# Tuning a nanobody against an OmpR/PhoB-type domain protein

A phenylalanine on a long loop near the target's C-terminus stood out at this site, with all three CDRs of the starting nanobody touching it. The target was an OmpR/PhoB-type domain-containing protein from Enterobacterales.

Target sequence: MDKTIFGYYIEPDVYFDINKRMLVNVDKNIRSHSYSPVTLRETMFHLLVYLLENAKGNIISNSDILLNVWDNYGLSSSNQRLWQVMNALKIKLNSVGVTEDFIMRVESKGYYVRENLVNILYTNKKSSFAGNHSDADQVIY

Starting nanobody: QLQLVESGGGLVQAGGSMRLSCAASRNILFFPMGWHRQAPGKQRELVAKIFPIFFSYADSVKGRFTISRDNTKNTVYLQMNSLKVEDTAVYYCAAYDGISGEEYWGQGTQVTVSS

Predicted complex (target, then binder):
Amino acid sequence: MDKTIFGYYIEPDVYFDINKRMLVNVDKNIRSHSYSPVTLRETMFHLLVYLLENAKGNIISNSDILLNVWDNYGLSSSNQRLWQVMNALKIKLNSVGVTEDFIMRVESKGYYVRENLVNILYTNKKSSFAGNHSDADQVIY
Amino acid sequence: QLQLVESGGGLVQAGGSMRLSCAASRNILFFPMGWHRQAPGKQRELVAKIFPIFFSYADSVKGRFTISRDNTKNTVYLQMNSLKVEDTAVYYCAAYDGISGEEYWGQGTQVTVSS
């Protein structure tokens, strides 16, 4: 009914928290090397959220991305800026263990996200856990 | 279906410590989990919750109670220190499936703090 997205689970082991804007590898099987948590700055955060919301199994054009991630936020936009932020986003995703082919470029058409790797995580307003997990709580990692 | 089984309750003196366990029947890695309690004649209240990357506590237990998770055992714990008589209640474990929206509850475990 009234659902709020609190995060995304990106297979196999990555959690993306909406309120903390944080990527964390939560795999219990990676014992000798812990991936460092990554916090995304504003435009990169908006880019990732936009892709996760709109590009799962769908190709989203450069112009749609520029409109929704830059222009609608009052920012100057260009294909060069998109390319720079997209590449930086891919590096940060890879640094937490997301496969390099998670976000894919389709020549002359745009970008898409591998649908089978993404799970949306909801909380219900009426649940016993209702409320925003963005409270001033301690981060486990 | 997810089944939750609480254990570890019992009788303890004020000032003492106790650890509750909540064993889940399957992987809970991405489930929000929590502990609630209900004292006689009172409404059930959320005591502590643990999400994938953070946790929080009711003001009445901050600094005394610690929630933790062992994902290799599909188990959530509540470590309760400096117990007070007013902590006497039935403690319930709960889980929330973020994908389906379903909530799951254990049957509860009694905690009694004697003065």
């Amino acid at each position: 009914m009234d659902k709020t997205i609190f995060g995304y689970y990106i297979e196999p082991d990555v959690y993306f928290d909406i309120n903390k804007r944080m990527l964390v590898n939560v795999d219990k099987n990676i014992r000798s090397h812990s991936y460092s948590p990554v916090t995304l700055r504003e435009t990169m955060f908006h880019l990732l959220v936009y892709l996760l919301e709109n590009a799962k199994g769908n190709i989203i054009s450069n112009s749609d991305i520029l409109l929704n991630v830059w222009d609608n936020y009052g920012l100057s936009s260009s294909n060069q800026r998109l390319w720079q932020v997209m590449n930086a986003l891919k590096i940060k995703l890879n640094s937490v263990g997301v496969t390099e082919d998670f976000i894919m470029r389709v020549e002359s058409k745009g970008y898409y996200v591998r649908e089978n790797l993404v799970n949306i995580l909801y909380t219900n307003k009426k649940s016993s856990f209702a409320g925003n997990h963005s409270d001033a709580d301690q981060v486990i990692y | 279906q997810l089944q939750l089984v609480e254990s570890g309750g019992g009788l303890v003196q004020a000032g003492g410590s106790m650890r509750l366990s909540c064993a889940a029947s399957r992987n809970i890695l991405f489930f929000p989990m929590g502990w609630h309690r209900q004292a006689p004649g009172k409404q059930r209240e959320l005591v502590a919750k643990i999400f994938p990357i953070f946790f929080s506590y009711a003001d009445s237990v901050k600094g005394r109670f610690t929630i933790s998770r062992d994902n290799t055992k599909n188990t959530v714990y509540l470590q309760m220190n400096s117990l007070k008589v007013e902590d006497t209640a039935v403690y319930y474990c709960a889980a929330y499936d973020g994908i389906s929206g379903e909530e799951y509850w254990g049957q509860g475990t009694q905690v009694t703090v004697s003065s």

Structures and outcomes were all computed rather than measured, with each swap judged by comparing predicted interfaces. Numbering runs sequentially along each chain, without an antibody scheme.

## Trial 1: G98F

G98F in CDR3 sharply lowered predicted affinity. The binder's Gly98 had been hydrogen bonded, backbone to backbone, with target Tyr122. The variant could not be placed reliably, so crowding by the ring is only a plausible explanation. Glycine stayed.

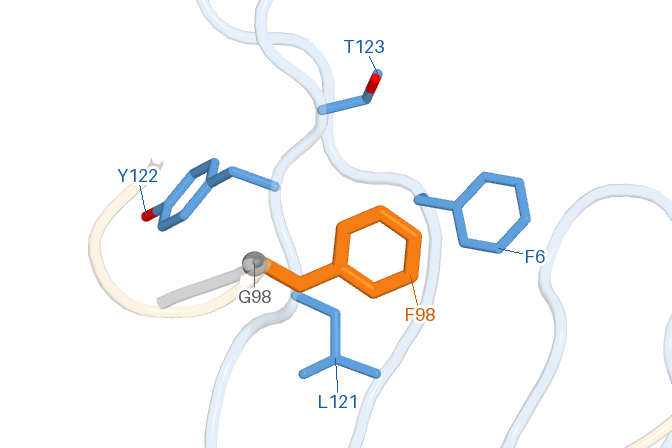
G98F, with the old residue gray, the new one orange, and target Phe6, Leu121, Tyr122 and Thr123 blue. The close-ups each come from a single predicted structure, whose polar contacts are dashed; only those that persist from model to model count as bonds in the text.

## Trial 2: Y96Q

Y96Q, also in CDR3, was computed to be favorable and entered the working design. Tyrosine had touched target Tyr122, Thr123, Ser127 and Phe129 and hydrogen bonded to the Asn124 backbone. Glutamine kept only Phe129. Lost contacts do not explain a gain, though a slimmer side chain may have suited the loop better.

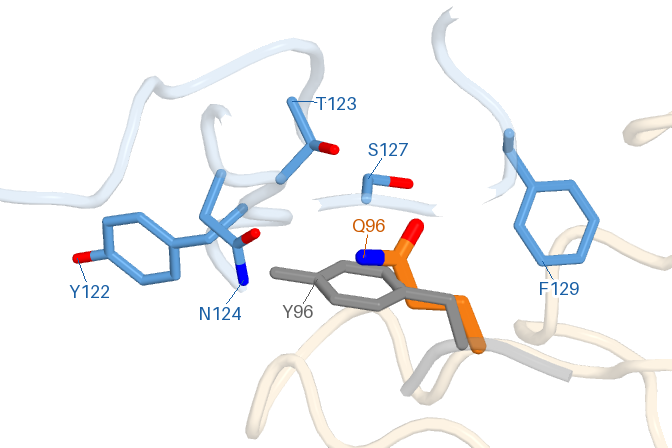
Y96Q beside target Tyr122, Thr123, Asn124, Ser127 and Phe129.

## Trial 3: F55T

With F55T in CDR2, predicted affinity hardly moved, and the swap was dropped. Phenylalanine had rested against target Val139, whereas threonine only grazed Asp137. The ring apparently contributed little.

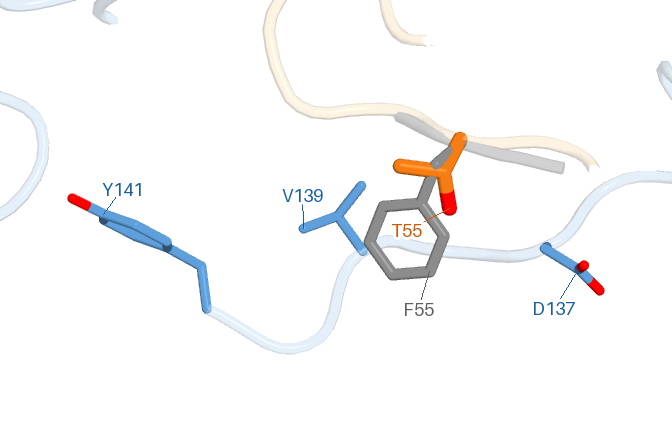
F55T near target Asp137, Val139 and Tyr141.

## Trial 4: F30W, P32I and S56L

Combining F30W and P32I in CDR1 with S56L in CDR2 was computed to be neutral. Trp30 reached beyond target Tyr9 to Tyr15, Val26 and Leu121, Ile32 added target Phe6 and Thr123, and Leu56 met target Ser134 through Ala136. The binder's Leu29 and Phe51 lost contacts, perhaps offsetting the extra packing. None of the swaps was kept.

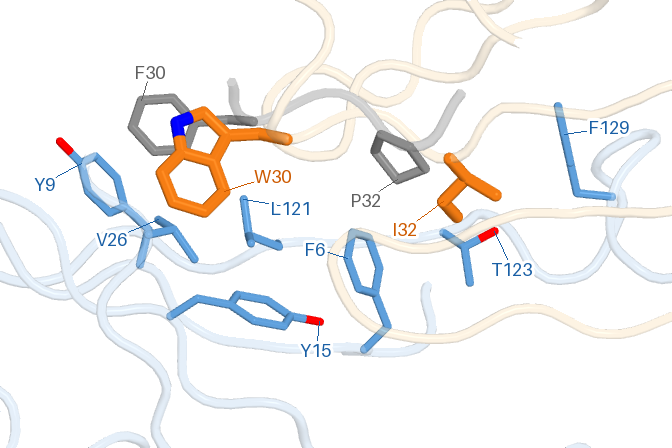
F30W and P32I among target Phe6, Tyr9, Tyr15, Leu121 and Phe129.

## Trial 5: I53S

Predicted affinity was lower with I53S in CDR2, so isoleucine remained. It had leaned on target Val24, while serine touched target Tyr15, hydrogen bonded to Asp17 and paired with the Ile140 backbone. Those polar gains may not have repaid the loss of a branched hydrophobic side chain.

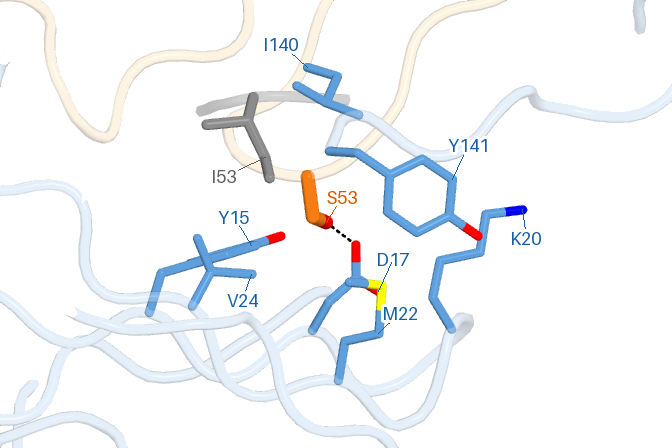
I53S with target Tyr15, Asp17, Val24 and Ile140.

## Trial 6: G98F

G98F, now alongside the binder's Gln96, was computed to be unfavorable and was discarded. Phe98 preserved the backbone bond to target Tyr122 and pressed against Phe6 and Leu121, while the binder's Phe51 lost its own contact with Leu121. The two rings may have competed for space.

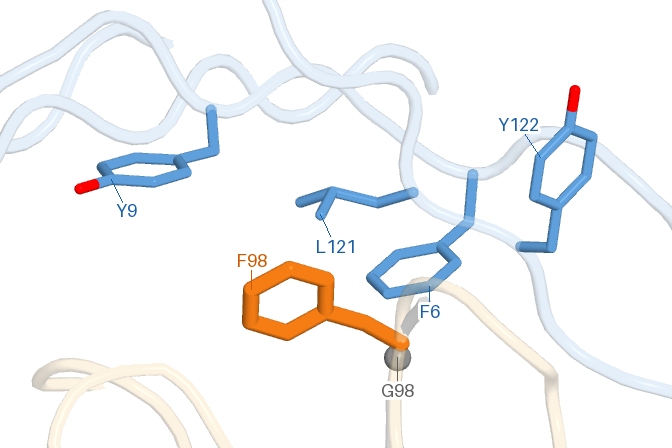
G98F beside target Phe6, Tyr9, Leu121 and Tyr122.

## Trial 7: F30I, I53V and G101Y

F30I, I53V and G101Y, one in each CDR, left predicted affinity about level and were not retained. Ile30 held target Tyr9 and added Leu121. Val53 sat among target Tyr15, Met22, Val24 and Tyr141, and Tyr101 hydrogen bonded to target Lys3. Losses at the binder's Phe51 and Pro52 may have cancelled these gains.

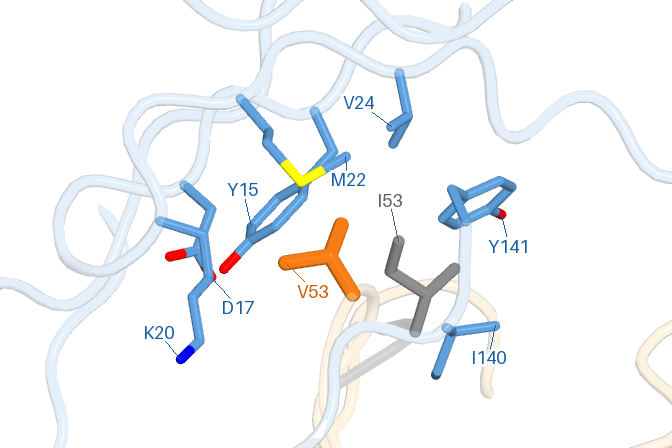
I53V near target Tyr15, Met22, Val24 and Tyr141, with the old binder laid onto the new pose.

## Trial 8: F30P

F30P in CDR1 gave lower predicted affinity and was set aside. Proline still touched target Tyr9 and added Leu121, but the binder's Leu29 left target Lys28, and its Phe51 left target Tyr15 and Leu121. Similar losses were tolerated in trial 4, so proline's constrained backbone may be the better explanation.

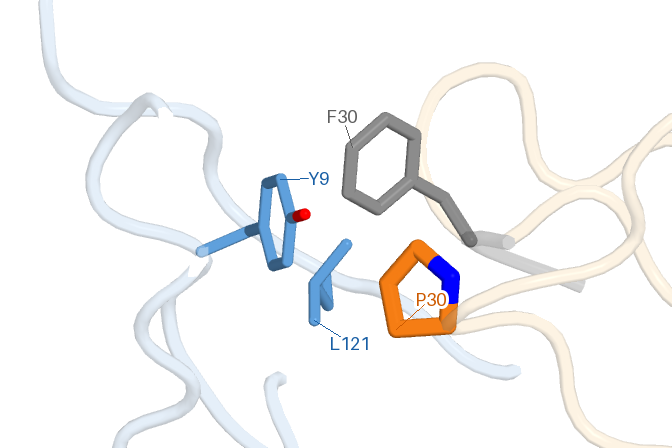
F30P next to target Tyr9 and Leu121.

## Trial 9: P52Y

P52Y in CDR2 gave higher predicted affinity and joined the working design. Tyrosine kept proline's contacts with target Tyr15 and Val26 and extended to Tyr9. The binder's Phe30 also gained target Leu121. A larger side chain probably covered this aromatic, hydrophobic patch more fully, and removing proline may have relaxed the loop.

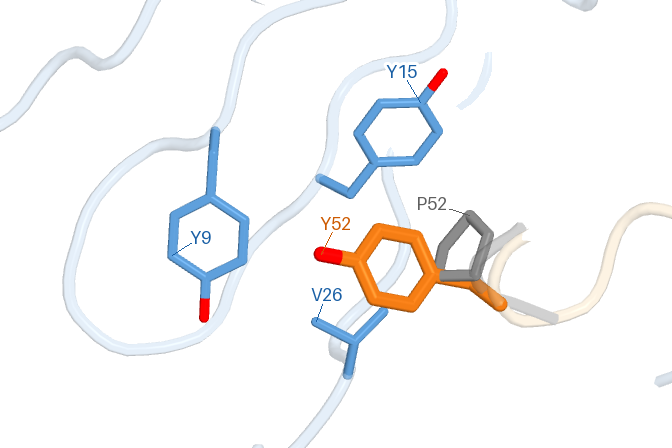
P52Y against target Tyr9, Tyr15 and Val26.

## Trial 10: L29R, Y52L and F55A

Together, L29R in CDR1 and Y52L and F55A in CDR2 were computed to be favorable, and all were carried forward. Leu29 had touched target Tyr9 and Lys28. Arginine kept Tyr9, formed a salt bridge with target Glu11 and hydrogen bonded to the Pro12 backbone.

Leu52 covered the same target residues as tyrosine had. Ala55 retained target Gln138 and Ile140 and added a backbone bond to Asp137. The new charge pair is an attractive explanation, but no swap was tested alone.

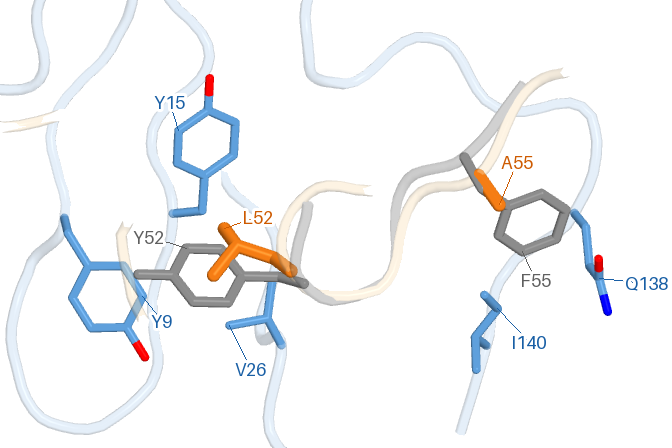
F55A and Y52L with target Tyr9, Tyr15, Val26, Gln138 and Ile140, the old binder overlaid on the new pose.

## Trial 11: K49V, A55H and G98V

K49V and A55H in CDR2, plus G98V in CDR3, made predicted affinity far lower and were rejected. Val49 still touched target Phe129 but could not replace lysine's hydrogen bonds to the Ala130 and Asn132 backbones. His55 lost the backbone bond to target Gln138, and Val98 brought a branched side chain against target Phe6 and Leu121. Any of these could have contributed.

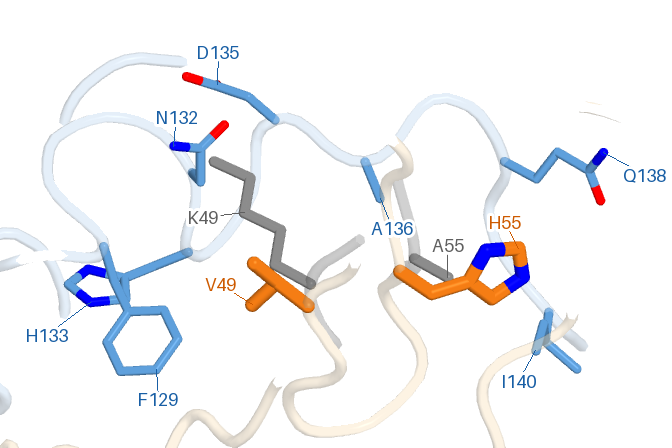
A55H and K49V near target Phe129, Asn132, Gln138 and Ile140.

## Trial 12: A55T

A55T in CDR2 made little difference to predicted affinity, so alanine stayed. Threonine preserved the backbone pairing with target Asp137 and Gln138 and bonded further to the latter, while the binder's Tyr57 lost contacts there. The main chain seemed to do most of the work at position 55.

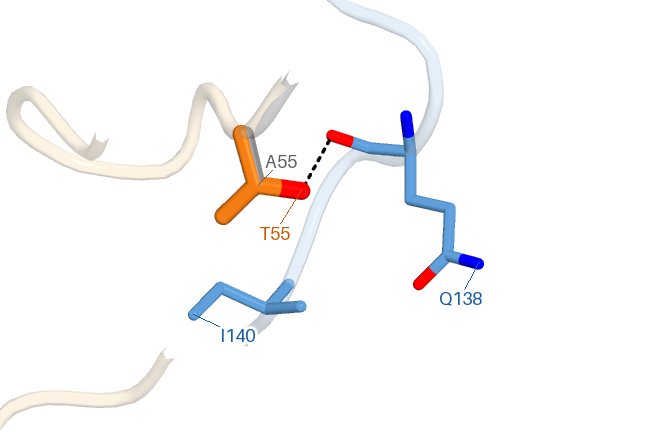
A55T beside target Gln138 and Ile140.

## Trial 13: F30L

The CDR1 swap F30L was computed to be neutral and was not adopted. Leucine touched target Tyr9, Asn119 and Leu121, just as phenylalanine had, suggesting that this contact did not require an aromatic ring.

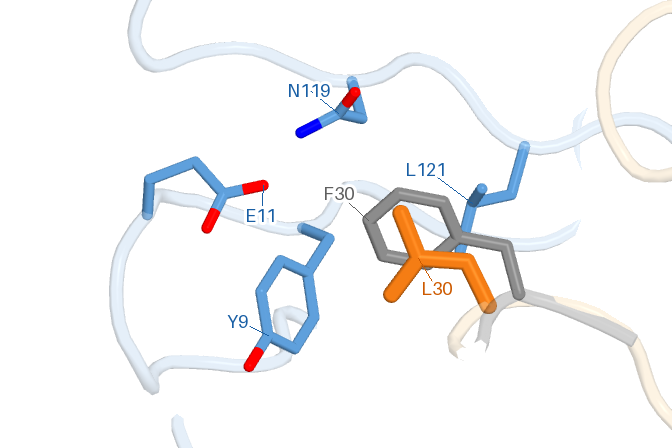
F30L among target Tyr9, Glu11, Asn119 and Leu121.

## Trial 14: S56R, Y57H and G98S

After S56R and Y57H in CDR2 and G98S in CDR3, predicted affinity was essentially unchanged, and the working design stood. Arg56 lay against target Asp135 without a salt bridge. His57 hydrogen bonded to target Asp137 in place of Gln138. Ser98 kept the bond to target Tyr122 while touching Phe6 and Leu121, apparently small enough to fit.

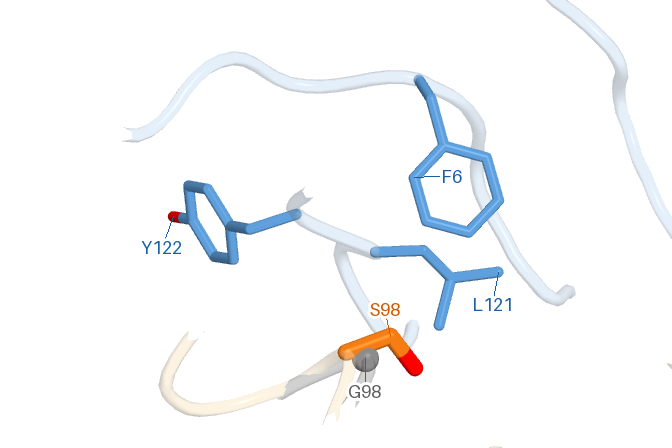
G98S with target Phe6, Leu121 and Tyr122.

## Trial 15: G98A

G98A alone left predicted affinity about the same, and glycine was retained. Alanine maintained the backbone bond to target Tyr122 and met Phe6 and Leu121. Phenylalanine had touched those same residues, so its penalty probably reflected size rather than a strict need for glycine.

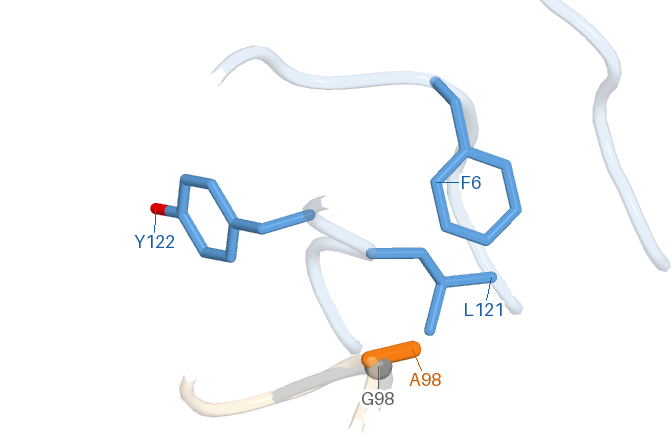
G98A against target Phe6, Leu121 and Tyr122.

## Trial 16: A55L, D97L and G98M

A55L in CDR2 with D97L and G98M in CDR3 was computed to be strongly unfavorable, and none was kept. Leu55 preserved its backbone pairing. Asp97 had only brushed target Tyr122, and Leu97 found no lasting partner. Met98 touched target Phe6, Leu121 and Tyr122 but lost the backbone bond. Bulk at binder position 98 is a likely cause, although this trial did not isolate it.

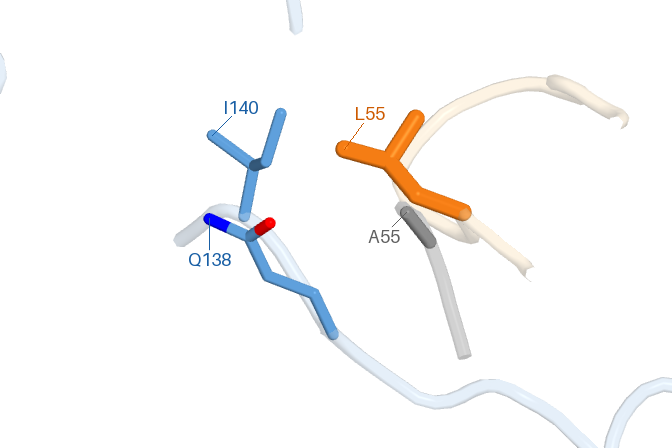
A55L next to target Gln138 and Ile140.

## What this target wants from a binder

The best design came from trial 10 and carried L29R, P52L, F55A and Y96Q relative to the start. Its predicted affinity was far higher than the starting nanobody's, and its interface was modelled with confidence.

Final nanobody: QLQLVESGGGLVQAGGSMRLSCAASRNIRFFPMGWHRQAPGKQRELVAKIFLIFASYADSVKGRFTISRDNTKNTVYLQMNSLKVEDTAVYYCAAQDGISGEEYWGQGTQVTVSS

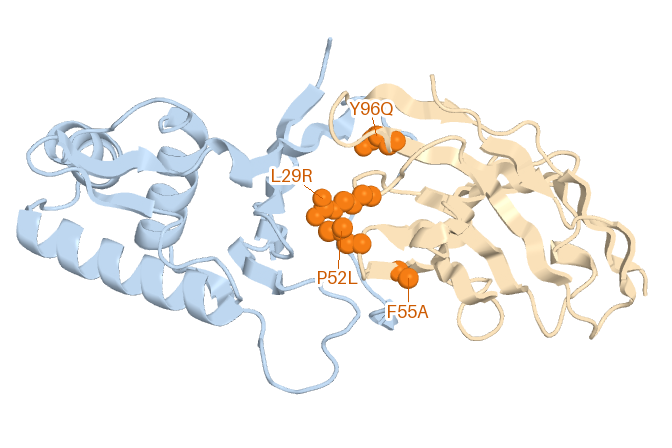
The final complex, with the target pale blue, the binder pale orange and the side chains that differ from the start as orange spheres.

The predictions favored hydrophobic cover for target Tyr9, Tyr15, Val26 and Leu121. On the binder, that meant leucine or tyrosine at 52 and phenylalanine or leucine at 30, with a branched hydrophobic residue nearby at 53. Arg29 paired with target Glu11 at the edge of this patch, though its separate contribution remained unknown.

Along the target's Phe129 loop, they favored glutamine over tyrosine at binder position 96. In the final model, Gln96 hydrogen bonded to target Thr123, Ser127 and His133, while the binder's Lys49 and Glu103 held the loop's backbone.

Backbone pairing anchored binder position 55 to target Asp137 and Gln138, and position 98 to target Tyr122. Alanine or threonine served at 55, and glycine, alanine or probably serine at 98. The predictions argued against bulk at 98, proline at 30 and serine at 53, and they did not reward added contacts for their own sake.